The target is a cysteine-rich CPCC domain-containing protein from Polyangium, or possibly one domain of it. The binder is a nanobody of 117 residues.

Target sequence: MPWYAPKDPMPREQCPCCGYVSLPERGMSLICLVCFWEDDAFIGNELDGYSLCNKMTLRQARANFIEIGACDAEMLVHVLPVHERGRFRYEPLSPPEAEA

Starting design: QVQLAESGGGLVQPGGSLRLSCSASGGTSSIKAMGWYRQAPGKQRELVASILMYYHDHTNYADSVKGRFTISRDNVEKRVYLEMNNLKPEDTAVYYCNALANKENYWGQGTQVTVSS

Structure prediction before any mutation:
Amino acid sequence: MPWYAPKDPMPREQCPCCGYVSLPERGMSLICLVCFWEDDAFIGNELDGYSLCNKMTLRQARANFIEIGACDAEMLVHVLPVHERGRFRYEPLSPPEAEA
Amino acid sequence: QVQLAESGGGLVQPGGSLRLSCSASGGTSSIKAMGWYRQAPGKQRELVASILMYYHDHTNYADSVKGRFTISRDNVEKRVYLEMNNLKPEDTAVYYCNALANKENYWGQGTQVTVSS
Repeated sequence: MPWYAPKDPMPREQCPCCGYVSLPERGMSLICLVCFWEDDAFIGNELDGYSLCNKMTLRQARANFIEIGACDAEMLVHVLPVHERGRFRYEPLSPPEAEA
Repeated sequence: QVQLAESGGGLVQPGGSLRLSCSASGGTSSIKAMGWYRQAPGKQRELVASILMYYHDHTNYADSVKGRFTISRDNVEKRVYLEMNNLKPEDTAVYYCNALANKENYWGQGTQVTVSS
């Protein structure tokens, strides 16, 4: 189905790349408006799984966001600049620790 | 693979209007953004307007066109439009439709817009 639109567009879910609560829901391939990470349902919050649609791991995307403000340098034209990020609540990302 | 087709360019006098149209086909479900870029002779290609394939029209405009240009989309027909009003000579450029899918940019062939008296 082309171009999904959620019924309730209010941002309620944390982007796993940048930590901003910018997604109305998870698992629907929605784009984070802050860092432009595509919410790959196959990856979810897995740091080291390769995301085909993002062409990188979440770990790499998180490092990119810290360094340049985008999940990927090629997405810099689309991301929300630092002074506009206050439109979204920020929550610290969960540690990447593995669970037994 | 995504294919894009532009139409609507031409010659217009300052203060005039044009409406550009771009149709997308092939692999369109993976498109996450569409937009218009332009390139004047001797200049780098620059973003004019973009619209995200998101639950609302999330649009972005170059400062030089804000208030004069409007981007819109038709989700059913997979088209985007650029309505250009109050055109100025500095808007003269080749305008390219762009689509972003799977972190790859796809481009149309370009349509010439010339604003001249």

The site takes in the target's N-terminal loop around Trp3, strand residues including Ile31, Phe36 and Glu38, a loop bearing Cys53, Asn54 and Lys55, and a helical patch around Met75. Numbering runs sequentially along each chain, with no antibody scheme. Every structure here is computed, and every verdict on binding is a prediction rather than a measurement. Each variant mutates the binder of the working design, the best so far, which is at first the starting design.

Is the Lys103Arg variant a poorer binder than the working design?

Result: Yes, it is predicted to be poorer. Lys103 in CDR3 hydrogen-bonds to the target's Asn54 and lies against its Asn54, Lys55 and Met75. Arginine keeps all of this, but the binder's Lys32 and Tyr54 lose hydrogen bonds to the target backbone, and its Tyr55 leaves the target's Ala5. The broader charged tip may nudge the whole nanobody out of place.

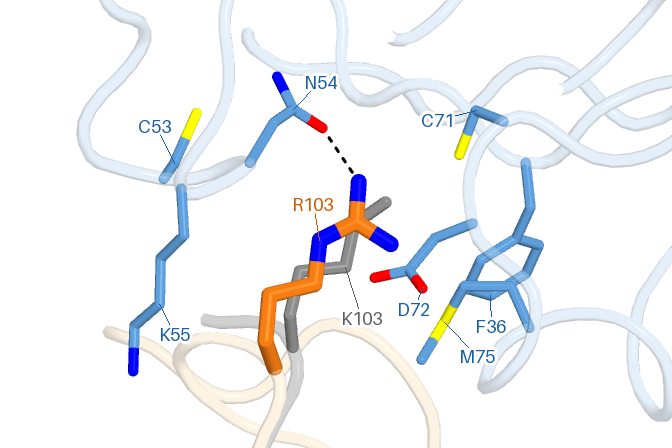
Lys103Arg near target Asn54, Lys55 and Met75, with the old side chain gray, the new one orange and target residues blue. Here and below, any dashes link polar atoms that lie close in one sampled model; a bond that most other predictions lack is treated as absent in the text.

Where does Tyr55Asn stand relative to the working design?

Result: Behind it in predicted binding. Tyr55 in CDR2 rests on the target's Ala5, Pro6, Pro9 and Pro24 and hydrogen-bonds to the Pro9 backbone. The variant cannot be placed reliably, but a small amide is plausibly a poor substitute for an aromatic ring among prolines.

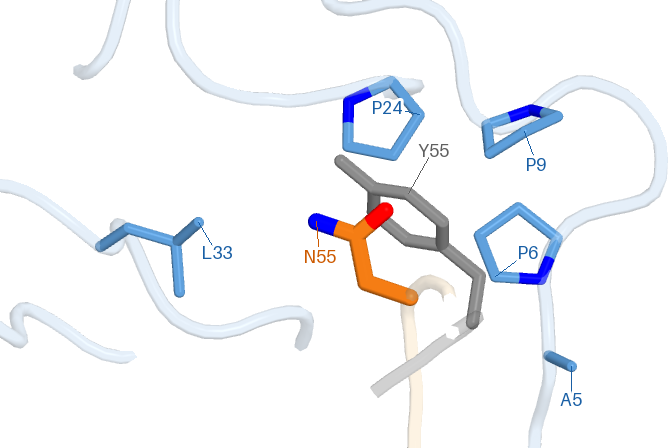
Tyr55Asn with target Ala5, Pro6, Pro9 and Pro24.

With Ile31Phe + Tyr55Gly + Asn102Asp, does the binder become less sticky?

Result: Yes, much less, by prediction. Ile31 in CDR1 originally touches the target's Trp3, while Asn102 in CDR3 only grazes the target's Cys53 and Lys55. Glycine removes the binder's Tyr55 ring altogether, a likely cost, but the complex is too uncertain to apportion blame.

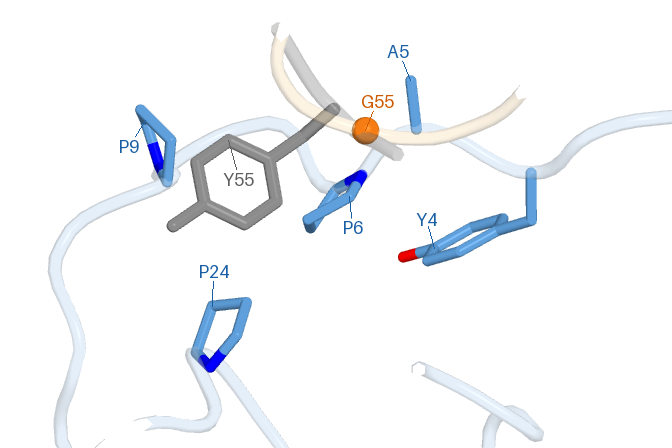
Tyr55Gly, laid onto the working design's pose, with target Ala5, Pro6, Pro9 and Pro24.

Is binding impaired by Tyr54Asn?

Result: Yes, predicted binding is impaired. The binder's Tyr54, in CDR2, hydrogen-bonds to the backbone of the target's Ser22 and leans on its Leu33. The shorter asparagine may reach neither, though no dependable model shows what it does instead.

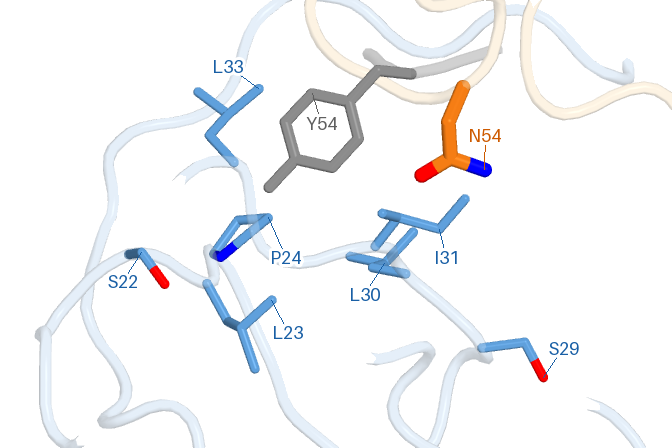
Tyr54Asn with target Ser22, Leu30, Ile31 and Leu33.

Can Met53Pro out-bind the working design?

Result: No, it is expected to fall short. Met53 in CDR2 lies against the target's Trp3, a good partner for a flexible, nonpolar chain. Proline shortens that reach and constrains the loop backbone. Either could matter, since the variant's position on the target is unresolved.

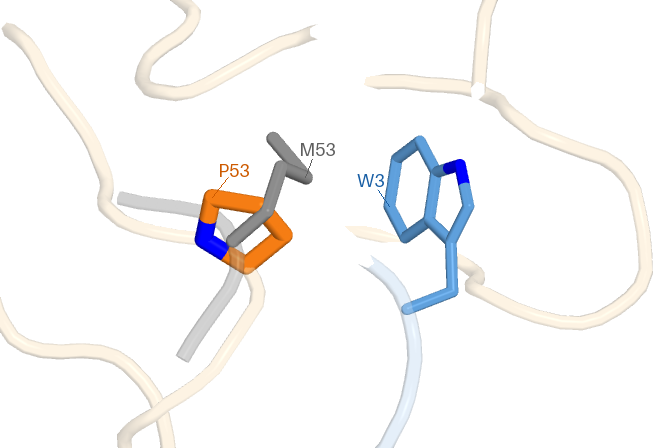
Met53Pro beside target Trp3.

Does Leu52Phe + Tyr54Met + Tyr55Phe retain, exceed or fall short of the working design's binding?

Result: It falls far short in the prediction. Leu52 normally meets the target's Phe36. These mutations enlarge that side chain and strip the hydroxyls from both CDR2 tyrosines, so crowding and lost hydrogen bonds are both candidates. No trustworthy complex emerges to separate them.

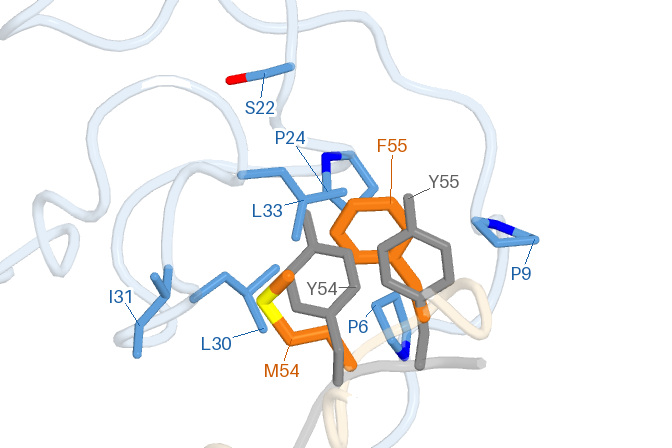
Tyr55Phe and Tyr54Met with target Pro9, Ser22, Pro24 and Leu33.

Is Tyr54Asp + Leu100Phe + Lys103His a poorer binder than the working design?

Result: Yes, it is predicted to be far poorer, with no convincing binding arrangement. Leu100 in CDR3 sits against the target's Phe36 and Met75, where a rigid ring may not fit, and histidine lacks the reach of the binder's Lys103. With CDR2 changing too, no single mutation can be held responsible.

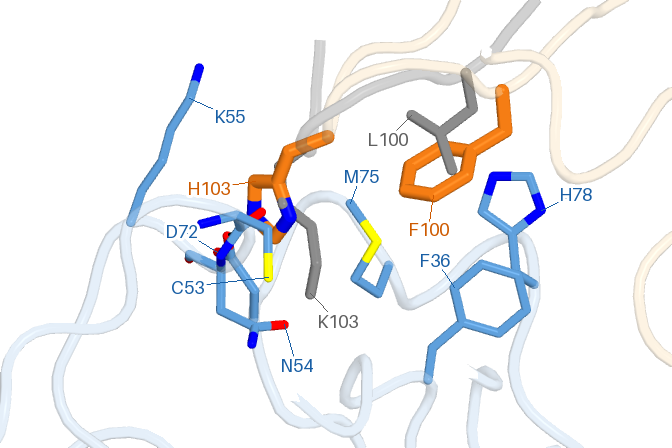
Lys103His and Leu100Phe with target Phe36, Asn54 and Met75.

Where does Tyr55Leu stand against the working design?

Result: Its computed binding is behind. Leucine still touches the target's Pro6 and Pro9 but gives up Ala5, Pro24 and the hydrogen bond. Nearby, the binder's Tyr54 switches its hydrogen bond from the target's Ser22 to its Ile31, and the binder's Lys32 and His56 also lose contacts. Nonpolar character alone seems not to replace tyrosine here.

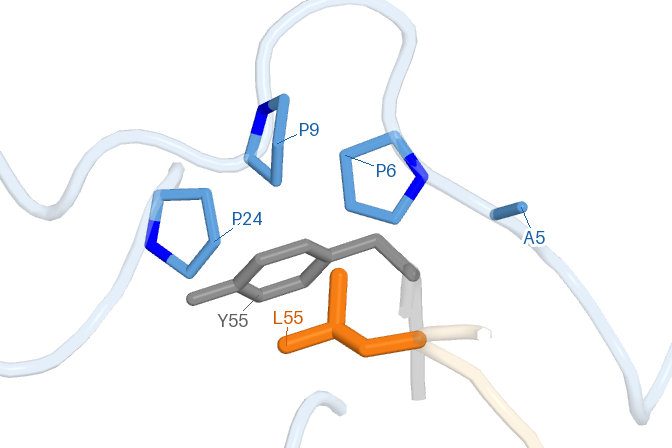
Tyr55Leu with target Ala5, Pro6, Pro9 and Pro24.

Does Lys32Pro + Met53Arg + Tyr55His make the binder less sticky?

Result: Yes, it is modelled as less sticky. Lys32 in CDR1 forms a salt bridge with the target's Glu38, hydrogen-bonds to its Ser29 backbone and touches its Ile31. Proline can supply neither polar bond, while the other mutations put more polar groups where the target offers tryptophan and proline. The pose is doubtful, so these remain possible causes.

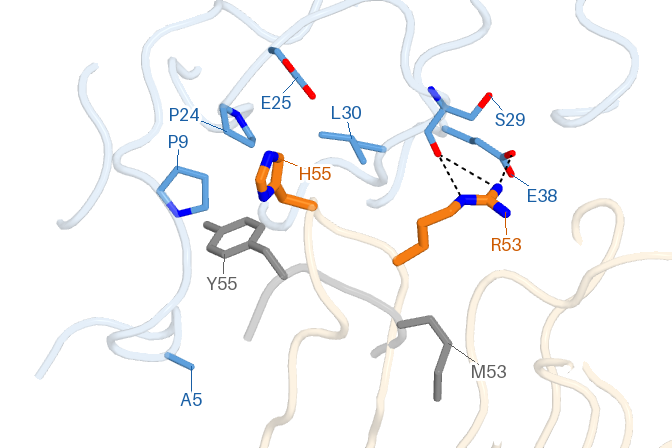
Tyr55His and Met53Arg with target Ala5, Pro9, Pro24 and Glu25.

Is binding impaired by Leu52Phe + His56Ile + His58Ile?

Result: Yes, severely, according to the prediction. In the working design, these CDR2 residues meet the target's Phe36, Pro9 and Leu33, respectively. Making them greasier might seem to suit such partners, but branching and bulk also change their shape. The model settles on no clear complex, leaving the cause open.

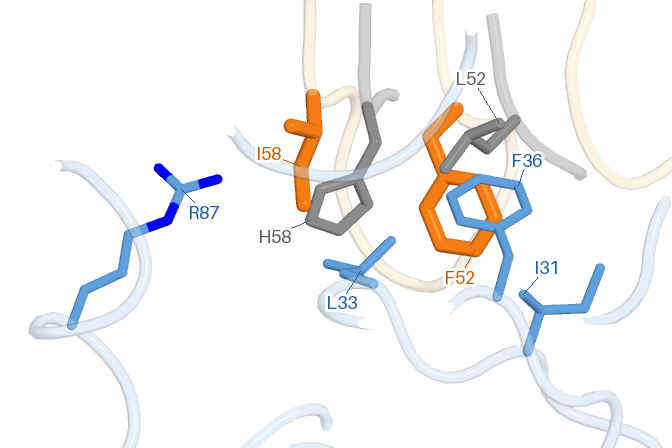
Leu52Phe and His58Ile with target Ile31, Leu33 and Phe36.

Can Thr28Tyr + Lys32Gln + Leu100Tyr out-bind the working design?

Result: No, its predicted binding falls far short. Thr28 in CDR1 bonds to the target's Trp3 through backbone, which tyrosine could in principle preserve. Glutamine, however, removes the charge facing the target's Glu38, and a ring again replaces the binder's Leu100. Without a reliable placement, their contributions are unknown.

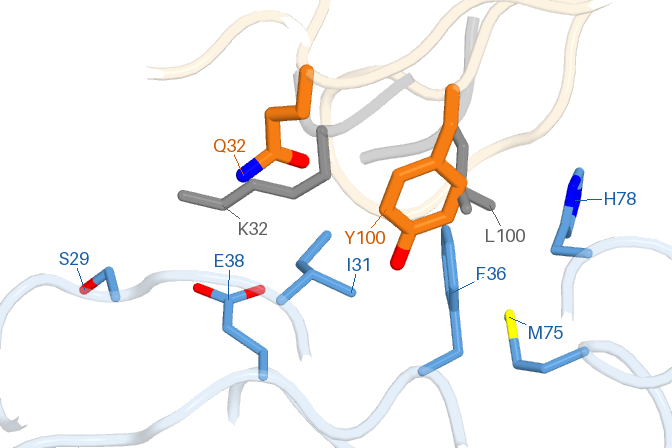
Leu100Tyr and Lys32Gln with target Phe36, Glu38 and Met75.

Does Lys103Tyr retain, exceed or fall short of the working design's binding?

Result: It is computed to fall far short, and how it would dock is unclear. Here a single mutation accounts for the large drop. Together with the arginine variant, it suggests that the space by the target's Asn54 and Met75 prefers lysine's slim, flexible chain to a wide group.

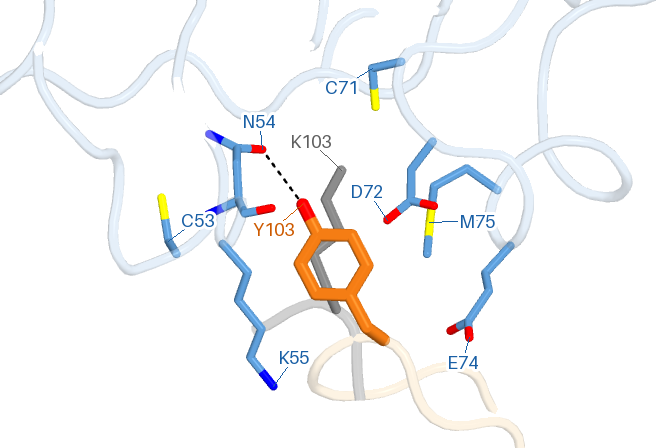
Lys103Tyr with target Asn54, Lys55 and Met75.

Is Met53Leu + Tyr55Phe + Leu100Met a poorer binder than the working design?

Result: Yes, poorer in the prediction. Leucine still meets the target's Trp3, and methionine its Phe36 and Met75. Phenylalanine keeps the proline contacts but loses the target's Ala5 and the hydrogen bond to Pro9. The binder's Glu104 also stops packing against the target's Lys55. New hydrogen bonds from the binder's Asn75, Lys78 and Lys103 apparently do not compensate.

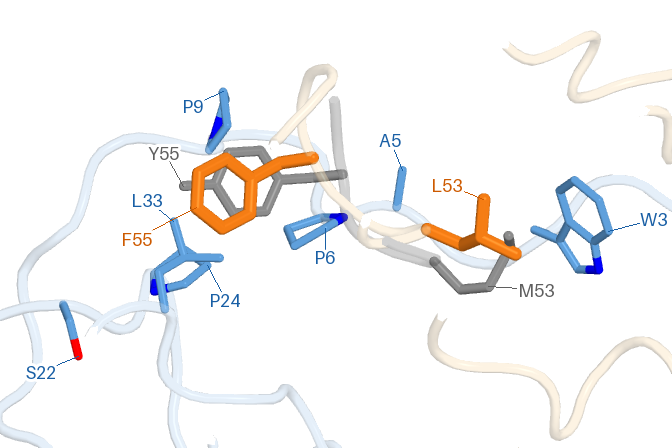
Tyr55Phe and Met53Leu with target Trp3, Pro6, Pro9 and Pro24.

Where does Asn102His stand relative to the working design?

Result: Far ahead in predicted binding, and it becomes the working design. Like asparagine, this CDR3 histidine only brushes the target's Cys53 and Lys55, though it now also approaches the target's Glu38. The bigger changes are distant. The binder's Ala24 gains the target's Trp3, and its Lys32 and Tyr54 gain the target's Met1. Meanwhile Tyr54 drops its bond to the target's Ser22, and Tyr55 leaves the target's Ala5 and Pro6. The target's N-terminal loop seems to settle differently, but the local contacts do not explain so large a gain.

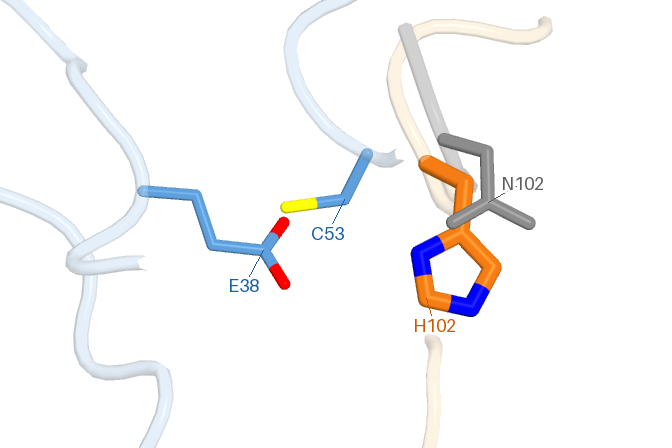
Asn102His with target Glu38 and Cys53.

With Thr28Ile + Ile31Val + Tyr54Asp, does the binder become less sticky?

Result: No, it is predicted to be stickier, and these mutations join His102 in the working design. At binder position 28, packing on the target's Trp3 gives way to a backbone hydrogen bond with it, while position 31 stays marginal. The outgoing Tyr54 lies among the target's Met1, Pro2, Ala5, Pro9 and Leu30, with backbone bonds to Trp3 and Ala5. Aspartate instead sits against the target's Leu30 and Ile31 and hydrogen-bonds to the backbone of the latter, a natural role for a short carboxylate.

The binder's His56 gains contact with the target's Ala5 and a bond to its Pro6 backbone. Against that, the binder's Ala24 and Lys32 lose their recent gains, and the salt bridge to the target's Glu38 goes too. No mutation is tested alone, so the credit belongs to the set. Tyr54Asp also appears in an earlier, much poorer combination, so its value may depend on its companions.

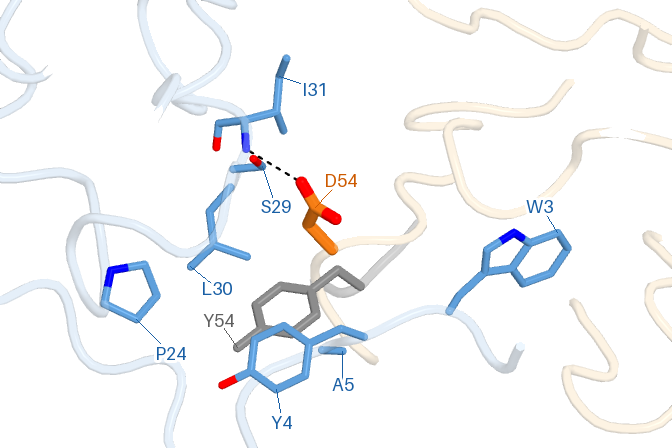
Tyr54Asp with target Trp3, Ala5, Leu30 and Ile31.

Is binding impaired by Met53Trp?

Result: Yes, it is impaired in the model. The new ring still touches the target's Trp3, but the binder's Met34 no longer does. The binder's Asp54 also loses packing on the target's Ile31, and His56 its bond to the target's Pro6. The bulky indole probably displaces neighbors without adding a partner.

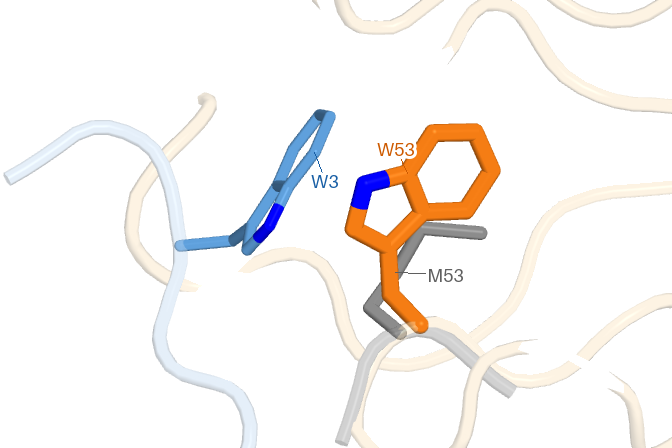
Met53Trp beside target Trp3.

Can Glu104Thr out-bind the working design?

Result: No, the predictions roughly tie, and glutamate stays. Glu104 in CDR3 lies against the target's Lys55 and forms a salt bridge with it. Threonine offers a hydrogen bond to the same lysine, which suggests that a neutral polar partner is enough.

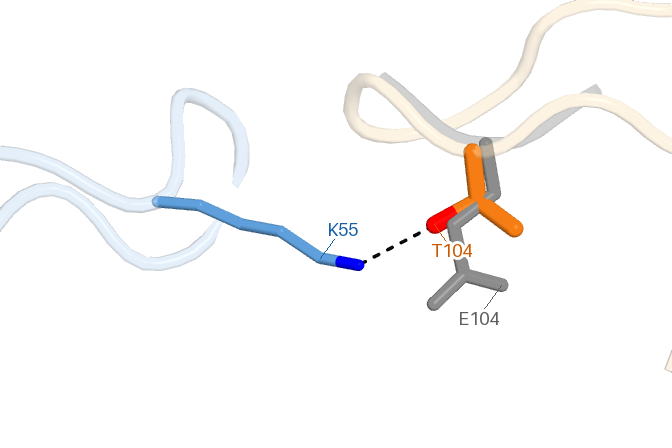
Glu104Thr beside target Lys55.

The best design overall carries Thr28Ile + Ile31Val + Tyr54Asp + Asn102His. Its predicted binding is far better than that of the start, and its interface is modelled with confidence.

Final design: QVQLAESGGGLVQPGGSLRLSCSASGGISSVKAMGWYRQAPGKQRELVASILMDYHDHTNYADSVKGRFTISRDNVEKRVYLEMNNLKPEDTAVYYCNALAHKENYWGQGTQVTVSS

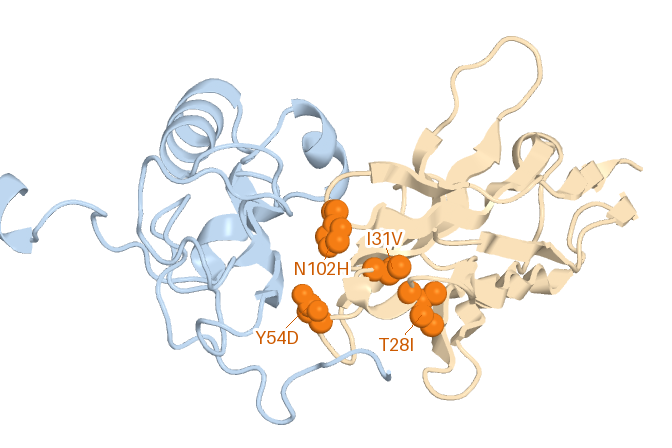
The final complex, with the target pale blue, the binder pale orange and side chains that differ from the start as orange spheres.

Against this target, the predictions favor surrounding its Trp3 with flexible side chains, here the binder's Met34, Met53, Asn75 and Lys78, alongside a backbone bond from Ile28. They favor leucines at binder positions 52 and 100 against the target's Phe36, although the evidence against rings there comes only from combined mutations. Tyrosine is preferred at binder position 55, offering both a broad face and a hydroxyl. In the final model it covers the target's Pro24, Ile31 and Leu33 and, like Asp54, bonds to the target's Ile31 backbone. The binder's Lys32 and His56 add further bonds to the target backbone.

In CDR3, the predictions favor histidine at 102, which ends up against the target's Cys53, and lysine at 103, reaching the target's Asn54 and Met75. Position 104 accepts either glutamate or threonine opposite the target's Lys55. They disfavor proline or tryptophan at binder position 53, smaller side chains at 55 and wider ones at 103, even where a replacement keeps its own contacts.